# Reading an antibody interface with a hemerythrin domain-containing protein

The starting design is an antibody Fv that sits against a helical, largely acidic surface of a hemerythrin domain-containing protein from Mycolicibacterium.

Target sequence: MPLLRDYIAEHERAVDHGREAVRALDRGELDAARQLVAAMFEELRSHWQGEENGLFAVMHDDDLYAEHIDPLVAEHRELAAFLEVVDLSDPDDQKRLRAEIEELYMHIAKEEDGLFPAALTALDGADWDAAMAGWQAAHPGREMIR

Starting design: VH: EVKLLESGPGLVQPSQTLSLTCTVSGFSLTSFIVSWVRQPPGKGLEWIAAIDSDGDTYYNSALKSRLSINRDTSKSQVFLKMNSLQTEDTAIYFCTRSRKYDPPFYWGPGTMVTVSS VL: DIQMTQSPPSLSASLGDKVTITCQASQDIKEYLAWYQQKPGKAPRQLIRYVTILKLGTPSRFSGSGSGRDFSFSISNVASEDIASYYCLQWYSPWTFGAGTKLEIK

A model of the two together, with the target as the first chain:
């Protein structure tokens, strides 16, 4: 499904930046780590907007899916709040960043292994059109994969 | 298919106790928060009270001493009582559904309560 | 105990205008901010939650922004069906609504 491949690619890019940020921290390269965290956060912002106004918005009217979507949006906001103020010169923030990247893997698994397969079963063509329009609004000028 | 419907006395006298019922359908009270919100004529919205999925109760601090919220999950009903009514309590009373991470989307049509001698 | 200061209390616009309504919270509410539309004699209708998430069926000319304490809601290309009162709601703690903004078309 075209839209889902875009979300998955966005997940992979964000995770790649996060993993590289941790490697930079391991080497004591704080400025490189800061740049990688900023890149991860920028990718995540547009990704979250594309999910929240796209697939999540379309599925949220069904209580079955809303129950799973609401905690995911809360997780988006909690990570955003941390990334907005993270200070990598603080060892506690470095430790929290590593924990948050591990949380991000589990968050992505909830989406890719749970919600996305449910969407393939539950949504019709009009639903997919609405979800894709929400994604496109969050990514002006970008072409969908496929 | 989710519906909420308020019912109440319409007209009550000052110093009396208001009793309102919200009857819900299409969902279980054990899975959602139900809140009461009021709106005096020509004025804004004021949250009054809530009962969550576990049955825990929450009240607007300014009104708390006069309020009681309860439910009967087997009848799909939520009850609001407000003691010592005054004319300032004249309002449309709405019930509405929410979750911890999801603000209200489904509302009842509201029931008008007039407090007058 | 969180106060929501909503401005302006009323607004008069021409069709096609862009209008902006603001809400300021008395403390940090992060992004637990929603916007509601209410037409006379009707229950409030959710337009936006989490500052920026449009409820399905909300026209794309509605938008929200802000974080922390300061939030904005905008309608681009105002249409006659937008005549209504608009309220912000914080749900970071026990709910508090803004006082409302009445939008009229001149």

All structures and binding changes here are computed by a model, not measured. Numbering runs sequentially along each chain, and binder residues are marked VH or VL.

In CDR-H3, VH R97 and VH R99 form salt bridges with target D63 and D70, respectively, while VH Y101 rests against target D70 and A74. In CDR-L2, VL Y50 and VL I53 cover target V73 and its neighbors, and VL T52 and VL L54 make backbone hydrogen bonds with target N53.

## 1. VH position 105

Replacing F with E at VH position 105 makes predicted binding far weaker. The phenylalanine has no steady target contact, yet the variant cannot be placed with confidence. Lost contacts do not explain this, though the ring may help support CDR-H3.

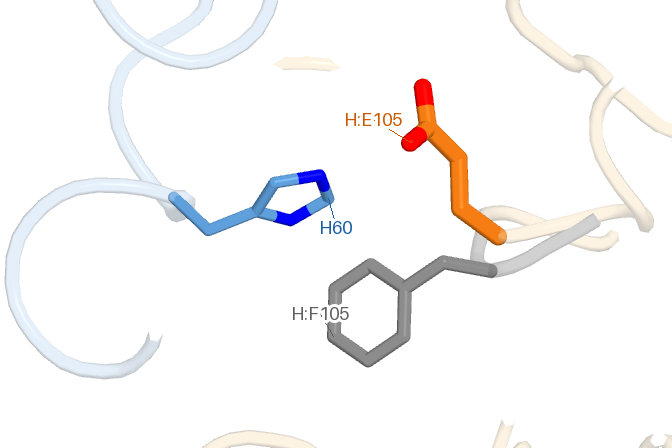
F (gray) to E (orange) at VH position 105, overlaid on the earlier pose, with target H60 in blue. In every panel, a dashed line is a polar contact in that particular model; the text follows the consensus of the predictions, so the two can differ.

## 2. VH position 99

R to L at VH position 99 ranks far lower than the starting design. The arginine lies against target A66 and E67 and pairs with D70. Leucine is shorter and uncharged, and no reliable pose emerges, which suggests that this acidic patch needs a positive partner.

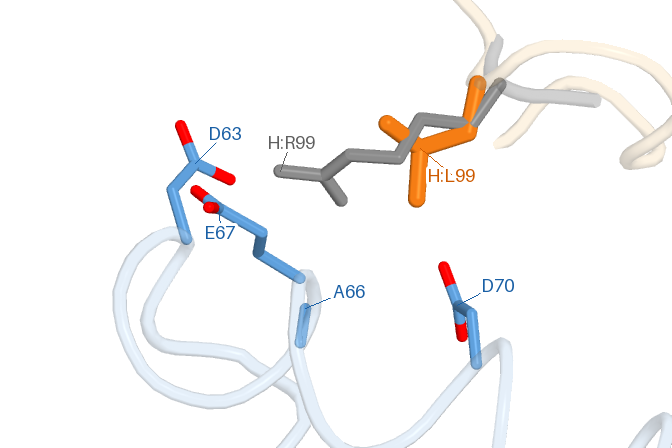
R to L at VH position 99, overlaid on the earlier pose beside target D63, A66, E67 and D70.

## 3. VH positions 32 and 102, VL position 53

This variant combines F to Y at VH position 32, D to G at VH position 102 and I to V at VL position 53, and is predicted to bind far worse. Beforehand, VH F32 touches target D63, VH D102 touches target D70, and VL I53 touches target E52 and V73. Afterward, the pose is uncertain. A looser loop or reduced packing could contribute, but no replacement can be singled out.

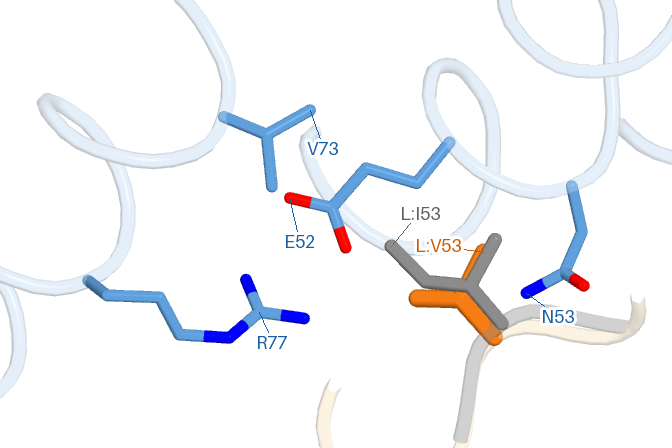
I to V at VL position 53, overlaid on the earlier pose with target E52, N53, V73 and R77.

## 4. VL position 54

With L to Y at VL position 54, predicted affinity is higher. The backbone hydrogen bond with target N53 remains, and the tyrosine now also lies against that residue. Nearby, VL T52 gains a hydrogen bond to target Q49. A flat ring plausibly suits the asparagine's amide better than a branched side chain does. This variant becomes the running best.

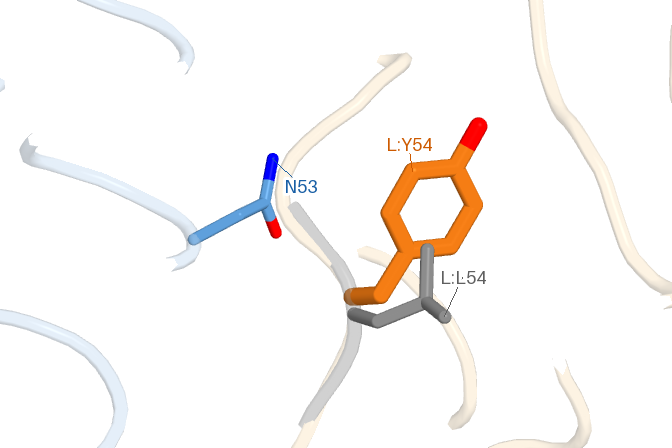
L to Y at VL position 54, beside target N53.

## 5. VH position 105, VL position 30

Together, F to E at VH position 105 and K to R at VL position 30 are predicted to be very harmful. VH F105 has no steady contact, VL K30 only grazes target A81, and the variant has no dependable pose. The result echoes variant 1, casting suspicion on the glutamate, although the arginine's own effect is unknown.

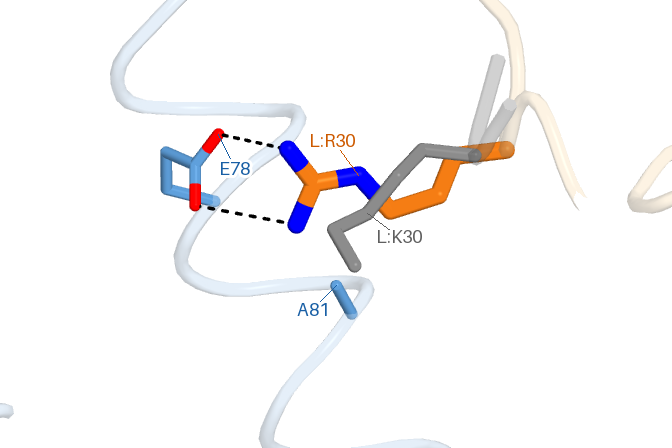
K to R at VL position 30, near target E78 and A81.

## 6. VH position 102, VL position 49

D to G at VH position 102 with R to F at VL position 49 ranks far below the running best. VH D102 sits close to the like-charged target D70, and the framework residue VL R49 leans on target H60. Removing the acid should ease repulsion, yet the model cannot settle on a pose. Glycine's flexibility, the loss of arginine, or both may outweigh that relief.

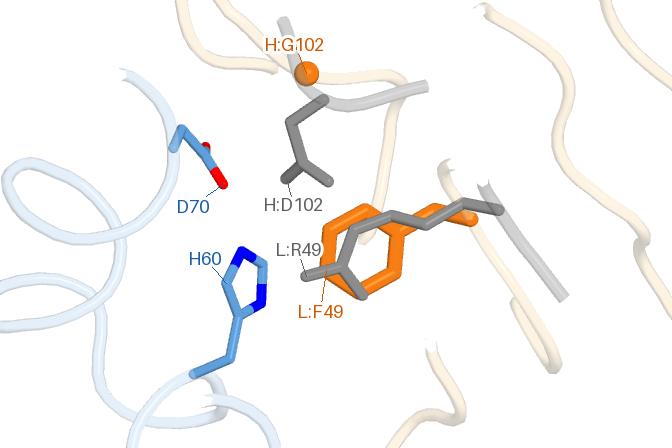
R to F at VL position 49 and D to G at VH position 102, with target H60 and D70.

## 7. VH positions 102 and 105, VL position 30

The variant with D to S at VH position 102, F to E at VH position 105 and K to R at VL position 30 is predicted to bind better. All three replacements carry forward.

The new residues make only light contact: VH S102 with target H60 and D70, VH E105 with target H60, and VL R30 with target R77, E78 and A81. Elsewhere, VH R99 gains a salt bridge to target D63, while VL K55 loses its hydrogen bond to target H60.

Only the serine distinguishes this design from variant 5, so it makes the difference in this background. It probably relieves repulsion from target D70 without loosening the loop as glycine might.

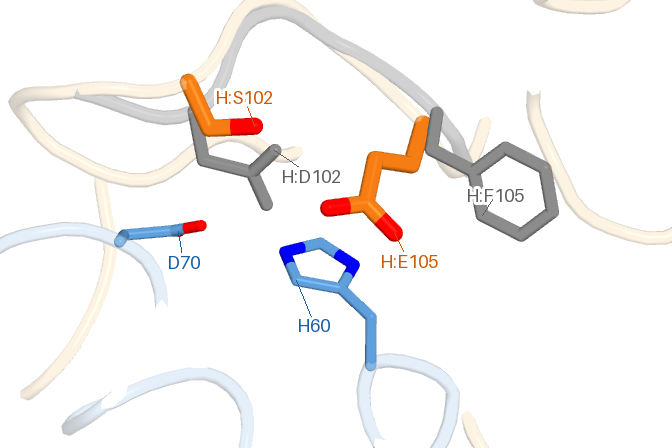
D to S at VH position 102 and F to E at VH position 105, with target H60 and D70.

## 8. VH position 101, VL position 50

After Y to P at VH position 101 and Y to H at VL position 50, predicted affinity is far lower. VH Y101 covers target D70, P71 and A74, and VL Y50 covers target V73 and R77. Without them, no trustworthy pose appears. Both replacements offer less packing surface, and proline also constrains the backbone, so either could be responsible.

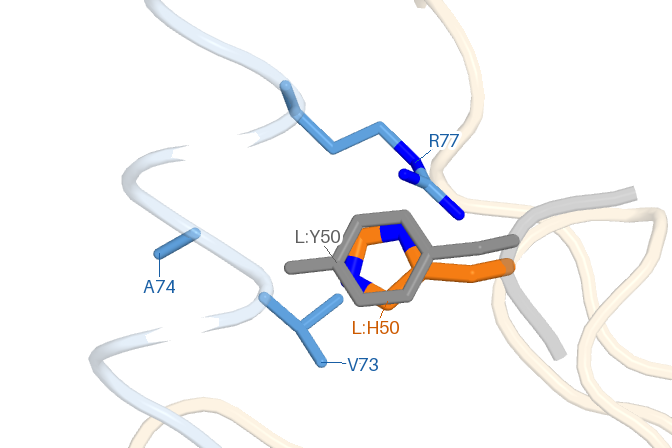
Y to H at VL position 50, facing target V73, A74 and R77.

## 9. VH position 102, VL positions 30 and 50

Combining S to G at VH position 102, R to K at VL position 30 and Y to I at VL position 50 gives much weaker predicted binding. VH S102 and VL R30 only brush the target, whereas VL Y50 sits against target V73 and R77. The variant's placement is unresolved. Losing the ring is a plausible cause, but glycine at VH position 102 also appears in variants 3 and 6, which fare similarly.

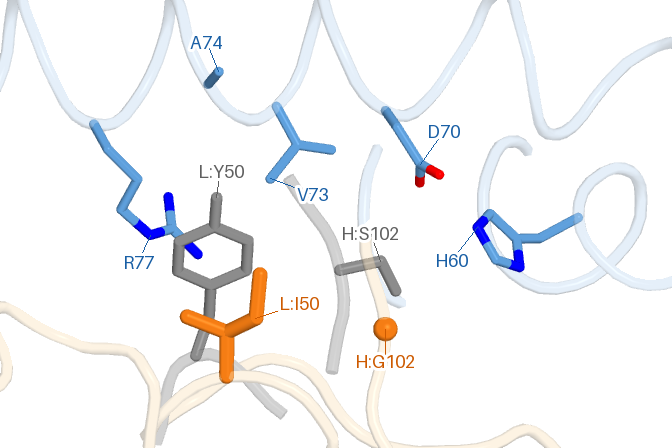
Y to I at VL position 50 and S to G at VH position 102, with target H60, D70, V73, A74 and R77.

## 10. VL position 56

L to I at VL position 56 is predicted to be harmless, ranking about the same. Leucine skims target A57 and D61, while isoleucine settles against target A57 and V58. The closer fit brings no clear gain, suggesting that hydrophobic packing matters little here. The running best keeps leucine.

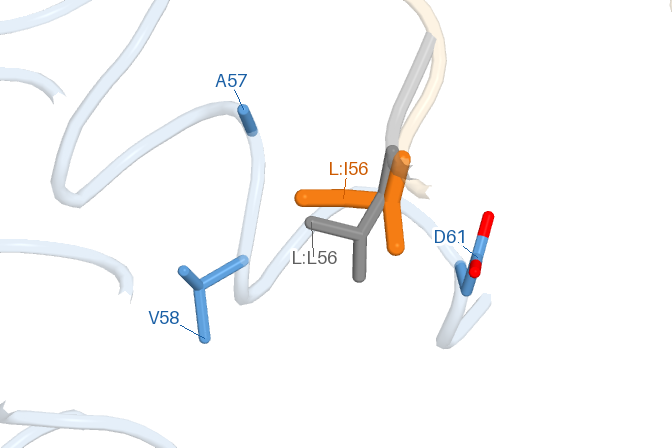
L to I at VL position 56, beside target A57, V58 and D61.

## 11. VL positions 31 and 56

With E to G at VL position 31 and L to E at VL position 56, the variant ranks higher and becomes the running best. Glycine gives up the glutamate's packing and salt bridge with target R77, keeping only a faint contact. VL E56 trades leucine's light contacts for a place near the like-charged target D61, and VL K55 loses its salt bridge to that aspartate.

These changes look unfavorable, but VL Y50 gains a backbone hydrogen bond with target R77, perhaps because glycine makes room. The contacts explain the result only partly, and neither replacement is isolated.

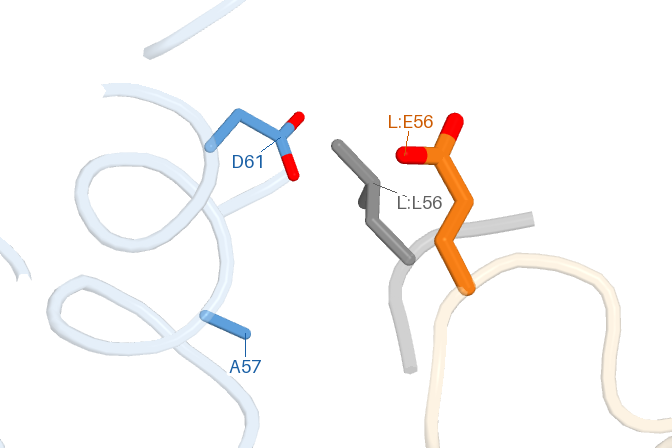
L to E at VL position 56, near target A57 and D61.

## 12. VL position 50

Y to G at VL position 50 is predicted to bind far worse. The tyrosine spans target V73, A74 and R77 and has a backbone hydrogen bond with the last. With glycine, the binder takes a different pose, in which this position merely grazes target N53. This single replacement suggests that the ring anchors the binder on the helix.

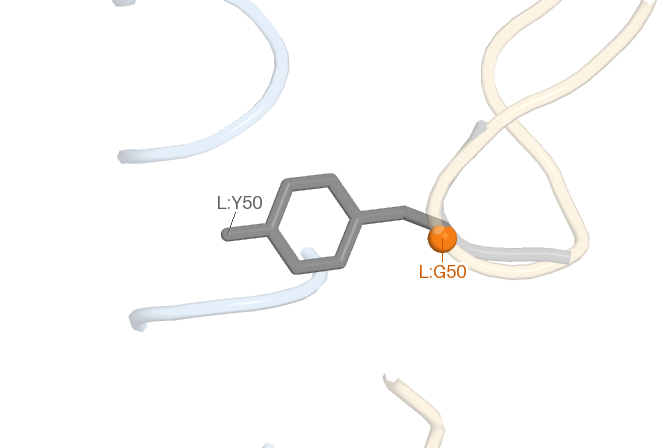
Y to G at VL position 50, with the old binder overlaid on the new pose and no target residue close enough to draw.

## 13. VL position 54

Changing Y to L at VL position 54 leaves predicted affinity far lower. Here the tyrosine's only steady contact is the backbone hydrogen bond with target N53, which leucine also makes in the starting design. Yet the reversal yields no reliable pose. The preference agrees with variant 4, although the contacts do not explain its size.

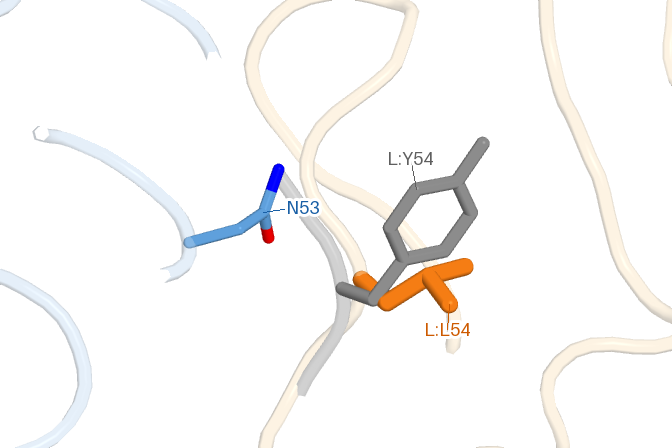
Y to L at VL position 54, overlaid on the earlier pose beside target N53.

## 14. VL position 53

I to L at VL position 53 ranks far lower. Both isomers rest against target E52 and V73, and VH S102 even gains packing against target D70. The contacts therefore offer no explanation. Isoleucine's branch near the backbone may fit the site or hold the loop better.

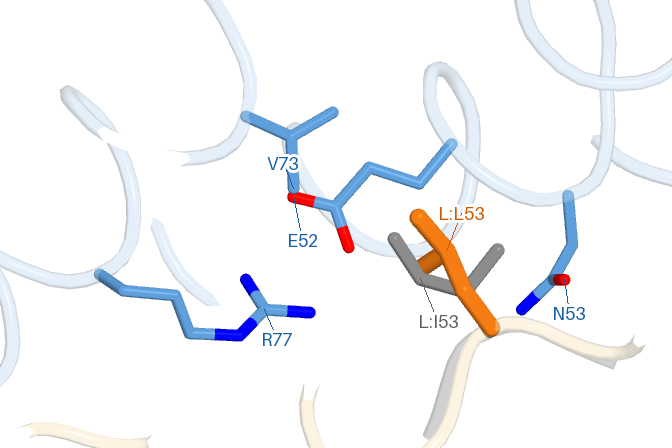
I to L at VL position 53, among target E52, N53, V73 and R77.

## 15. VH position 97, VL positions 30 and 52

R to I at VH position 97, R to V at VL position 30 and T to I at VL position 52 are jointly predicted to be very harmful. In the running best, VH R97 pairs with target D63, VL R30 pairs with target E78, and VL T52 hydrogen-bonds to target Q49. Hydrophobic side chains can do none of this, which may explain why no convincing pose remains. Their separate costs are unknown.

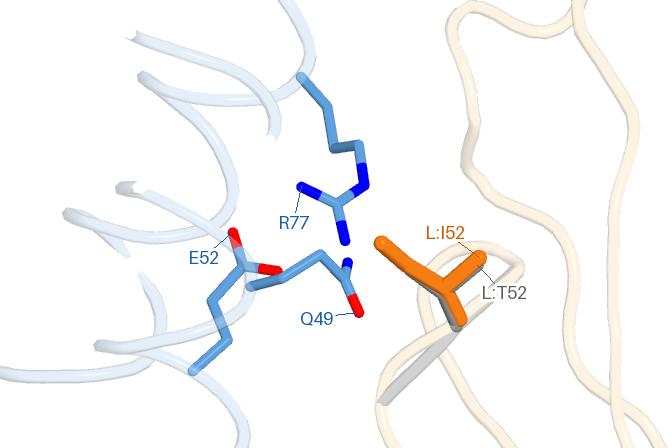
T to I at VL position 52, overlaid on the earlier pose with target Q49, E52 and R77.

## 16. VH position 99

For R to F at VH position 99, predicted binding is far weaker. The arginine bridges target D63 and D70 while lying against A66, and the phenylalanine variant cannot be confidently placed. As with leucine in variant 2, hydrophobic bulk appears to be no substitute for a long, positively charged side chain.

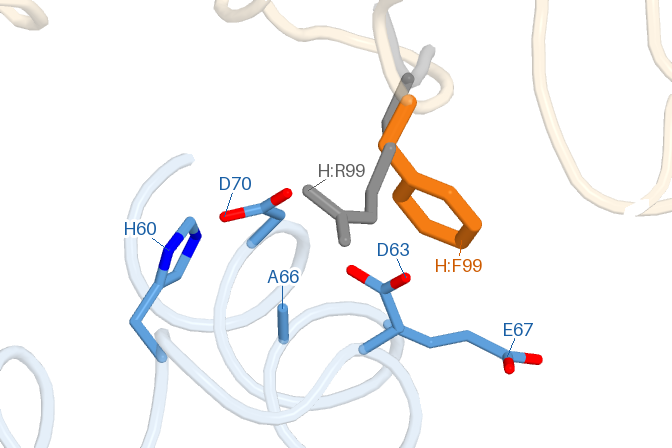
R to F at VH position 99, overlaid on the earlier pose with target H60, D63, A66, E67 and D70.

## The overall best and what the predictions favor

Variant 11 is the overall best, ranking far higher than the start, with a confidently predicted interface. Its new residues are S102 and E105 in VH, and R30, G31, Y54 and E56 in VL.

Final design: VH: EVKLLESGPGLVQPSQTLSLTCTVSGFSLTSFIVSWVRQPPGKGLEWIAAIDSDGDTYYNSALKSRLSINRDTSKSQVFLKMNSLQTEDTAIYFCTRSRKYSPPEYWGPGTMVTVSS VL: DIQMTQSPPSLSASLGDKVTITCQASQDIRGYLAWYQQKPGKAPRQLIRYVTIYKEGTPSRFSGSGSGRDFSFSISNVASEDIASYYCLQWYSPWTFGAGTKLEIK

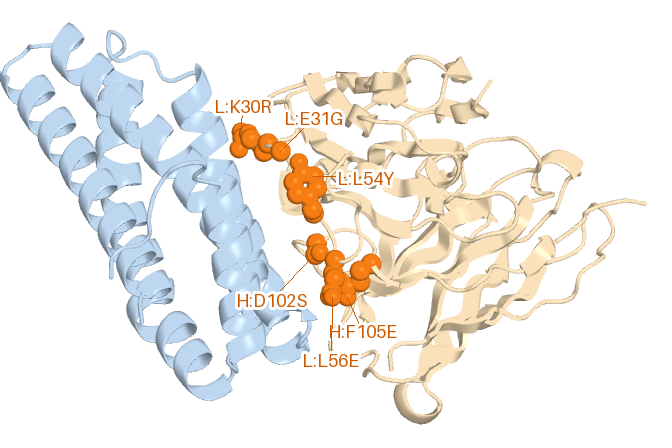
The final complex, with the target pale blue, the binder pale orange and side chains that differ from the start as orange spheres.

In CDR-H3, the predictions favor positive charge facing target D63 and D70. The evidence is clearest for VH R99, while the salt bridge from VH R97 and the aromatic packing of VH Y101 are tested only in combinations. Beside target D70, a small, neutral serine is preferred to aspartate at VH position 102.

In CDR-L2, they favor tyrosine at VL position 50 across target V73, A74 and R77, isoleucine specifically at VL position 53, and tyrosine at VL position 54 beside target N53. Polar contacts from VL R30, R49 and T52 round out the interface, while VL position 56 seems tolerant.

The predictions argue against hydrophobic replacements for the salt-bridging arginines and against shrinking the interface tyrosines. Every variant with glycine at VH position 102 ranks far lower, though it is never tried alone. Glutamate at VH position 105 is best avoided while VH position 102 is still acidic.